Mutations in a nanobody designed against an NFACT RNA-binding domain-containing protein

The target is the NFACT RNA-binding domain-containing protein of Yasminevirus sp. GU-2018.

Target sequence: MKDYEYESAQDECVYKIRVGESAQENWDLIDASNQNDVWFHVEGHPSCHVVLSLEDRKKKPHKSVINYCASLCKEGSKLKDSRNTVIIYTEIKNVKKADKPGAVYTKQTKTVKI

Starting nanobody, numbered sequentially along the chain: DVQLQESGGGLVQAGGSLRLSCAASGSLSEHFLLGWWRQAPGKEREFVARILLRKHERLADSVKGRFTISIDSAENTLALQMNRLKPEDTAVYYCFAIGDGEYWGQGTQVTVSS

Predicted complex (target, then binder):
Amino acid sequence: MKDYEYESAQDECVYKIRVGESAQENWDLIDASNQNDVWFHVEGHPSCHVVLSLEDRKKKPHKSVINYCASLCKEGSKLKDSRNTVIIYTEIKNVKKADKPGAVYTKQTKTVKI
Amino acid sequence: DVQLQESGGGLVQAGGSLRLSCAASGSLSEHFLLGWWRQAPGKEREFVARILLRKHERLADSVKGRFTISIDSAENTLALQMNRLKPEDTAVYYCFAIGDGEYWGQGTQVTVSS
Repeated sequence: MKDYEYESAQDECVYKIRVGESAQENWDLIDASNQNDVWFHVEGHPSCHVVLSLEDRKKKPHKSVINYCASLCKEGSKLKDSRNTVIIYTEIKNVKKADKPGAVYTKQTKTVKI
Repeated sequence: DVQLQESGGGLVQAGGSLRLSCAASGSLSEHFLLGWWRQAPGKEREFVARILLRKHERLADSVKGRFTISIDSAENTLALQMNRLKPEDTAVYYCFAIGDGEYWGQGTQVTVSS
């Protein structure tokens, strides 16, 4: 489990971000996250799970924060040296564990291409 | 919004060196990822190097030990030092920045003769 901080000048705050380093850590990260935290994953490929902690913030994170979290996802995948990688993201409340460790079902996902 | 302009390309014999520079017309400090990609004739663009949060460097395996990525202390300038150049390094080299969006330079030609 890796912890990151991202200072956002636009949002005038420091975001905390966590990255799972194994299938089990990816599930543990879901369990440790709040329902409104934002979960990221590479679409259609194995990758680390990335969670952006929102704490009590009500405003949407600036796009640079979303792009940073997406970049961390991409770096933890086989697509790290590719262009136009699609990253899906959604709130933790929309993420459910599936049958195999690290596997999930999602709904209401958004995408960013990085 | 940032505009990126590469310089320092040219013709060099195998084993030689070149230093590429990337100048910016806006603020690079708001871009968490800065890097270089290249495109040889008839091929897709490929990753060369990037620096994350101005301190975490990663280079492609094909250029490790030969290329160095850096940020000039004078601000708004990204550099790529290319040593022990090989004919397979021949390409158009593109400067690249990610923050609130994805920004590319127009490219500079590097030609390595055998």

Every structure and every change in binding described here is predicted by computer rather than measured.

The first mutant is E30->P, in the binder's CDR1, where the glutamate makes no lasting contact with the target. Computed binding is essentially unchanged, and the starting design remains the baseline, the best design so far. Proline makes no lasting contact either, and the loop seems to tolerate its stiffer backbone.

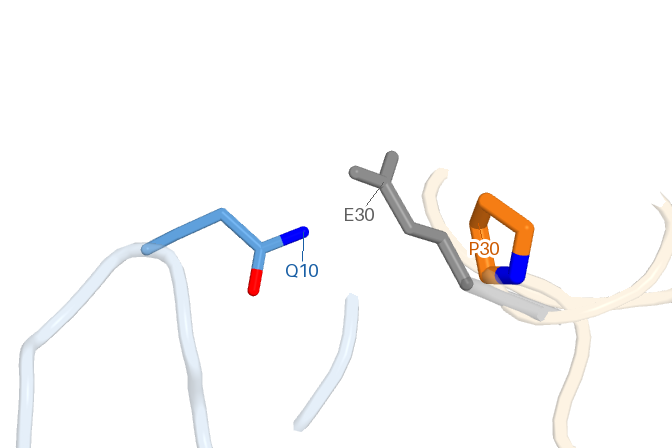
E30->P near target Q10, with the old side chain in gray, the new one in orange and target residues in blue. Each close-up shows one of several predicted models, with close polar atoms joined by dashes; only those that persist from model to model count as bonds in the text.

F32->M replaces a CDR1 phenylalanine that rests against target Y6 and the helix residues N67, Y68 and S71. The mutation is predicted to weaken binding greatly. No reliable bound arrangement emerges, which suggests that a flexible hydrophobic chain is a poor substitute for the flat ring.

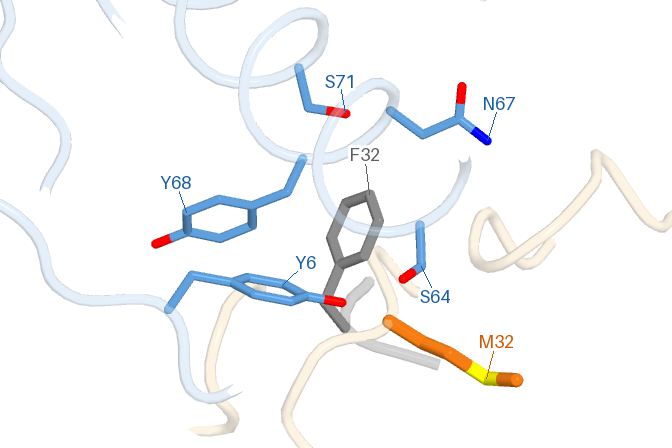
F32->M with target Y6, S64, N67, Y68 and S71.

F32->N puts a small amide in place of the same ring. This mutant ranks far lower, and its placement on the target is uncertain. Asparagine probably offers too little nonpolar surface to the target's tyrosines.

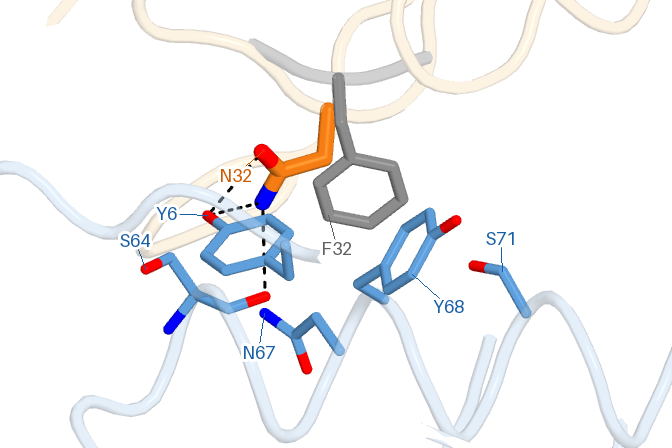
F32->N with target Y6, S64, N67, Y68 and S71.

F32->Y keeps the ring at this site and adds a hydroxyl. Computed binding goes down sharply, again without a dependable model of the complex. Aromatic character alone is evidently not enough; the hydroxyl may lack room or a hydrogen-bonding partner.

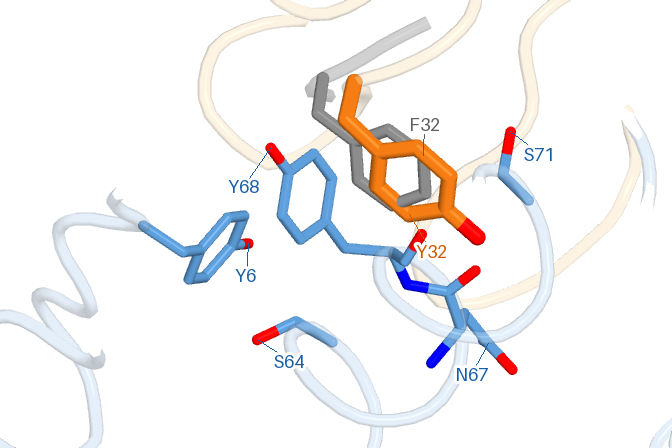
F32->Y with target Y6, S64, N67, Y68 and S71.

In CDR3, G99->H adds a side chain to a glycine whose backbone hydrogen-bonds to target N67. The mutant ranks worse than the baseline. Histidine keeps that bond, forms another to target Y6 and lies against S64, but binder F32 loses contact with target S71. The added bulk may disturb the seating of F32 at a cost that outweighs the new contacts.

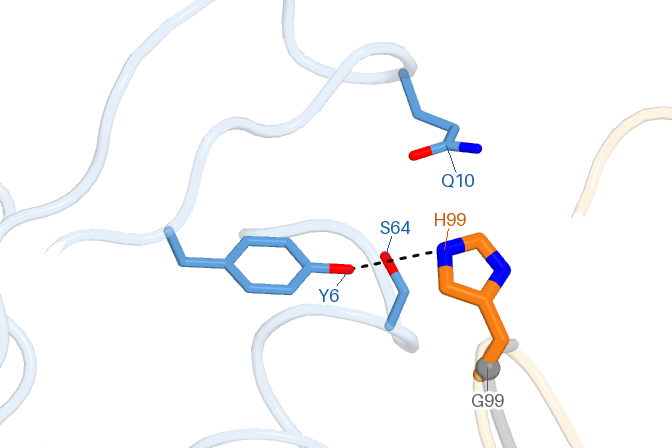
G99->H with target Y6, Q10 and S64.

R50->Y removes a CDR2 arginine that forms a salt bridge with target E75. A large drop in computed binding follows, and the binder cannot be placed with confidence. Neutral tyrosine cannot pair charges with the glutamate, which is the likely cause.

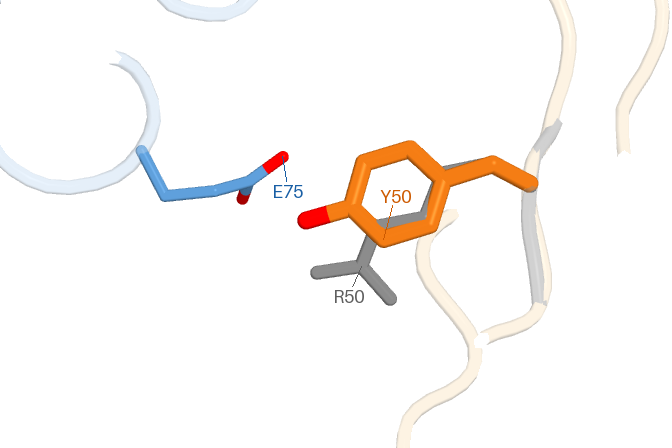
R50->Y laid onto the earlier design's pose, with target E75.

L53->F enlarges a CDR2 leucine that sits against target Y6 and Y68. It is predicted to weaken binding. Phenylalanine touches the same tyrosines, so the contacts do not explain the loss, although the ring may be too bulky here.

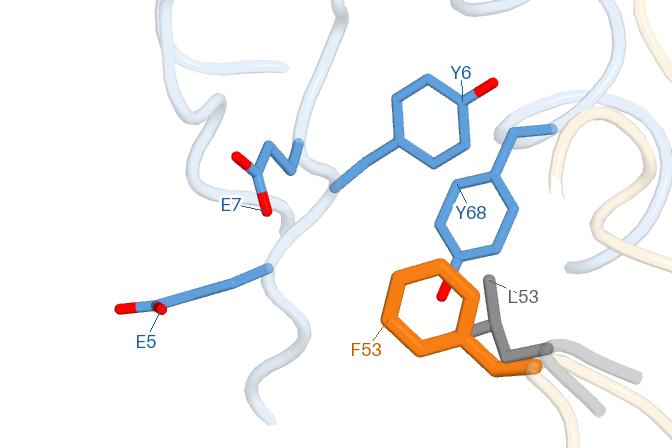
L53->F with target E5, Y6, E7 and Y68.

L33->M alters a CDR1 leucine with no persistent target contact. Computed binding goes up, and this mutant becomes the baseline. Methionine just reaches target S71 and E75. Its longer, unbranched chain may fill space beside the helix, though such light contact is only a partial explanation.

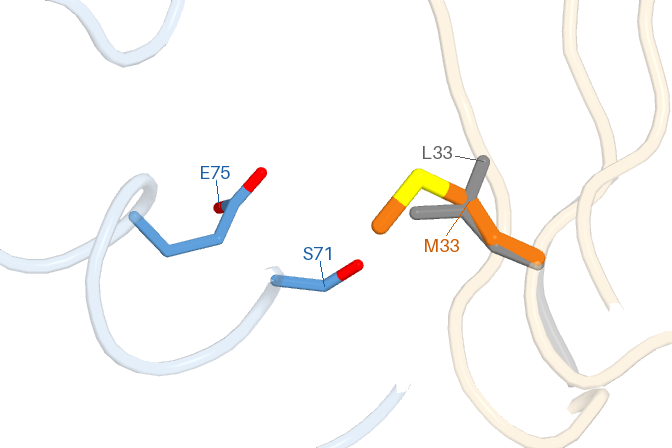
L33->M with target S71 and E75.

With M33 in place, F32->M again removes the ring that meets target Y6, N67, Y68 and S71. The mutant ranks far worse and yields no trustworthy complex. The neighboring methionine apparently cannot compensate for the missing ring.

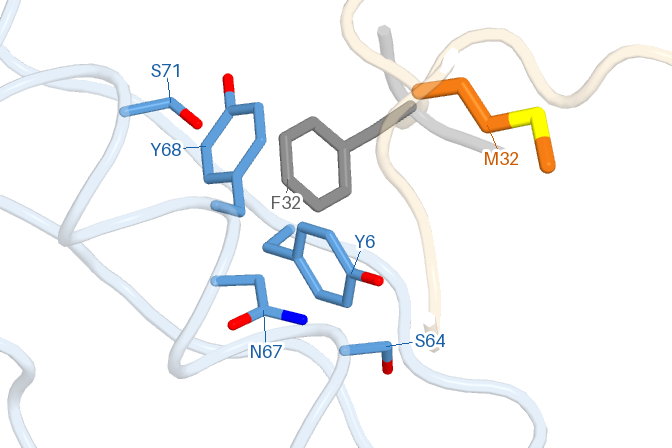
F32->M in the M33 background, with target Y6, S64, N67, Y68 and S71.

D100->F replaces a CDR3 aspartate that only grazes target H62, K63, S64 and N67. Predicted binding weakens severely, leaving the binder's position unresolved. A large nonpolar ring may fit poorly on this polar patch, and the aspartate's charge may be useful near target K63. Light contact does not guarantee that a position is free to change.

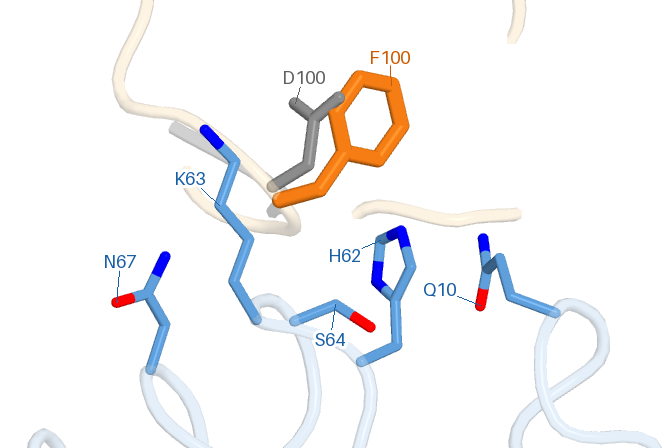
D100->F with target Q10, H62, K63, S64 and N67.

The CDR2 mutation L52->M changes a leucine that contacts target Y68. It is predicted to strengthen binding and joins M33 in the baseline. Methionine keeps Y68 and extends to target E75. Nearby, binder R50 gains a salt bridge with target D81, while binder R58 loses a salt bridge with E75 and a hydrogen bond to the K80 backbone. The gain could come from the longer reach along the helix, the rearranged arginines or both.

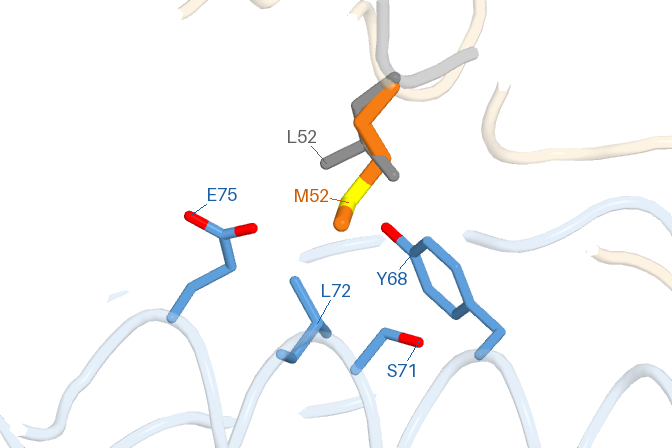
L52->M with target Y68, S71, L72 and E75.

E57->I swaps a CDR2 glutamate, which has no regular partner on the target, for a branched hydrophobic residue. The ranking hardly moves, and the baseline stands. Isoleucine also stays clear of the target, which probably explains why the change matters so little.

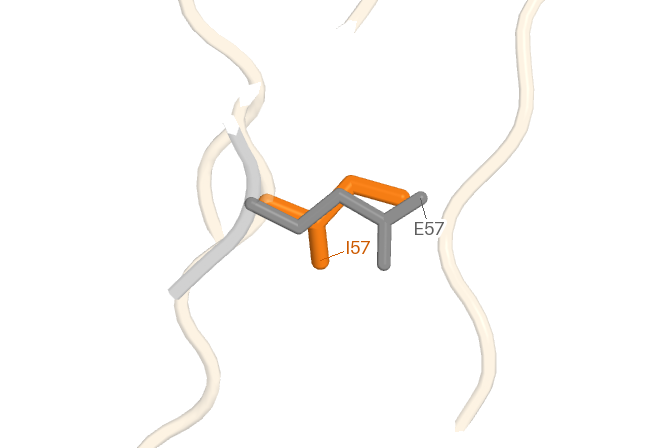
E57->I, with no target residue close enough to be drawn.

L53->V shortens the leucine lying against target Y6 and Y68. Computed binding stays about level, so the mutation is not kept. Valine touches Y68 but not Y6, and binder M52 picks up target L72. Contact with Y6 from position 53 thus seems dispensable, or is offset by the new packing.

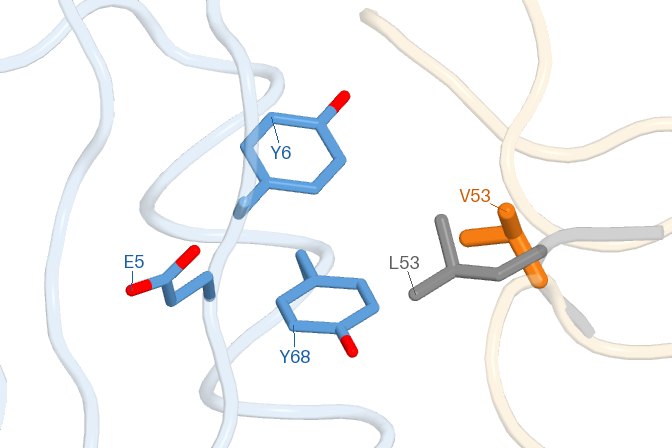
L53->V with target E5, Y6 and Y68.

F32->V substitutes a compact hydrophobic side chain for the ring that spans target Y6, N67, Y68 and S71. The mutant ranks lower. Valine retains all of these except S71, while binder M52 gains target L72 and binder I98 gains N67. It is probably too small to cover the site as phenylalanine does.

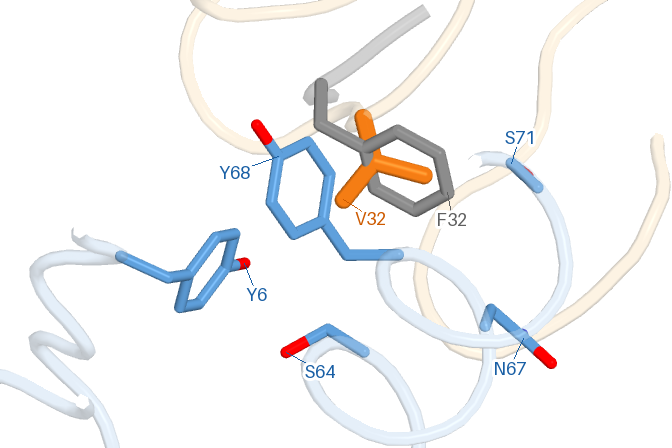
F32->V with target Y6, S64, N67, Y68 and S71.

L53->D introduces a short, negatively charged side chain where leucine meets target Y6 and Y68. This mutant ranks higher and becomes the baseline. Aspartate gives up Y6 but stays against Y68 and hydrogen-bonds to it, and binder M52 gains target L72. Because valine brought the same L72 contact without a predicted benefit, the hydrogen bond is the likelier source of the gain. A tyrosine offers a polar hydroxyl as well as a ring to pack against.

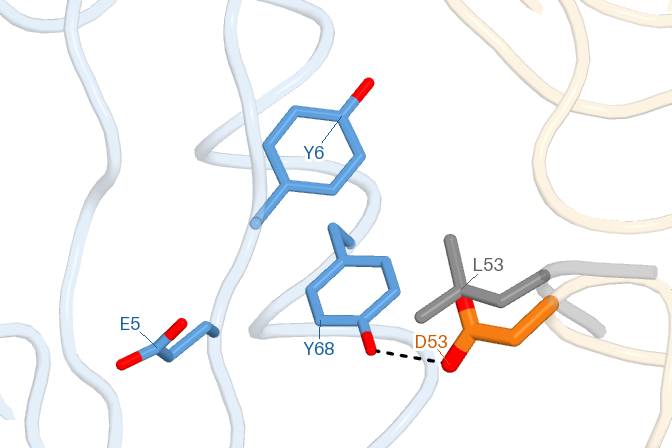
L53->D with target E5, Y6 and Y68.

F32->M is now made on the baseline carrying M33, M52 and D53, where the ring still contacts target Y6, N67, Y68 and S71. Computed binding goes down. Methionine holds no stable contact; instead, binder H31 leans on target Y6 and hydrogen-bonds to the E7 backbone, and binder E30 comes close to the like-charged E7. Binder R50 loses its salt bridge with target D81 and its hydrogen bond to the K80 backbone. Removing the ring appears to shift CDR1 and unsettle other parts of the interface.

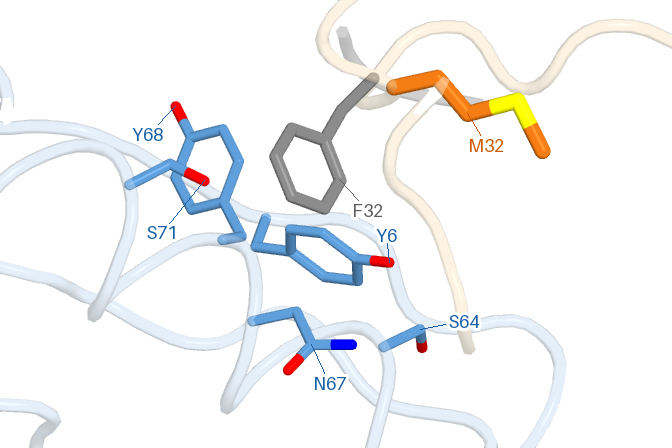
F32->M in the M33, M52 and D53 background, with target Y6, S64, N67, Y68 and S71.

F32->K places a long, positively charged chain at the same site. The mutation is predicted to weaken binding substantially. Lysine touches target Y6 and Y68 but misses N67 and S71, and binder R50 again loses its bonds to D81 and the K80 backbone. Binder R58 regains its links to target E75 and the K80 backbone, and the backbone of binder D100 hydrogen-bonds to target S64. These gains apparently cannot make up for poorer packing and a charge in an uncharged site.

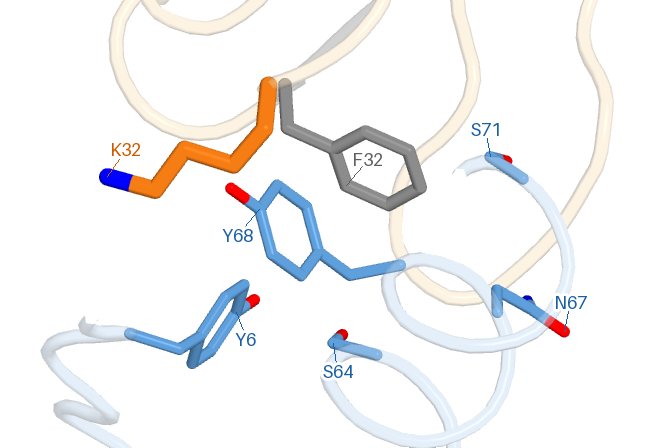
F32->K with target Y6, S64, N67, Y68 and S71.

The best design overall is L33->M + L52->M + L53->D. It ranks far higher than the starting nanobody, and its interface is predicted with confidence.

Final sequence: DVQLQESGGGLVQAGGSLRLSCAASGSLSEHFMLGWWRQAPGKEREFVARIMDRKHERLADSVKGRFTISIDSAENTLALQMNRLKPEDTAVYYCFAIGDGEYWGQGTQVTVSS

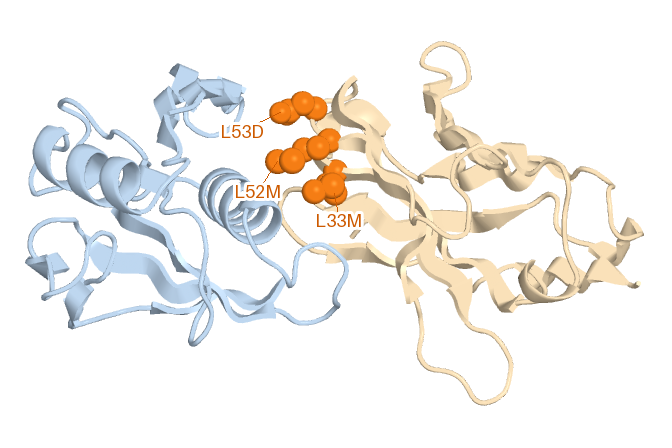
The whole final complex, with the target in pale blue, the binder in pale orange and the side chains that differ from the start as orange spheres.

The predictions favor a binder that anchors phenylalanine at position 32 against target Y6, N67, Y68 and S71. Methionine, asparagine, tyrosine, valine and lysine all rank worse there. Farther along the target helix, they favor methionine over leucine at binder position 33, near S71 and E75, and at 52, against Y68 and L72. Position 53 does best with a short hydrogen-bonding partner for target Y68, here aspartate, and worse with a bulky phenylalanine.

Target E75 and D81 appear to call for positive charge, supplied by binder R50, which pairs with both and bonds to the K80 backbone, and by R58, which pairs with D81. The binder's framework residues W37, R45 and F47 cover the target loop from D81 to R83, although these and R58 were not varied. In CDR3, the predictions favor keeping G99, with its backbone bond to target N67, and D100 beside the polar patch. Binder positions 30 and 57 tolerate the substitutions tried. The changes to avoid are replacing F32, removing the charge of R50 and introducing bulky rings at binder positions 53, 99 or 100.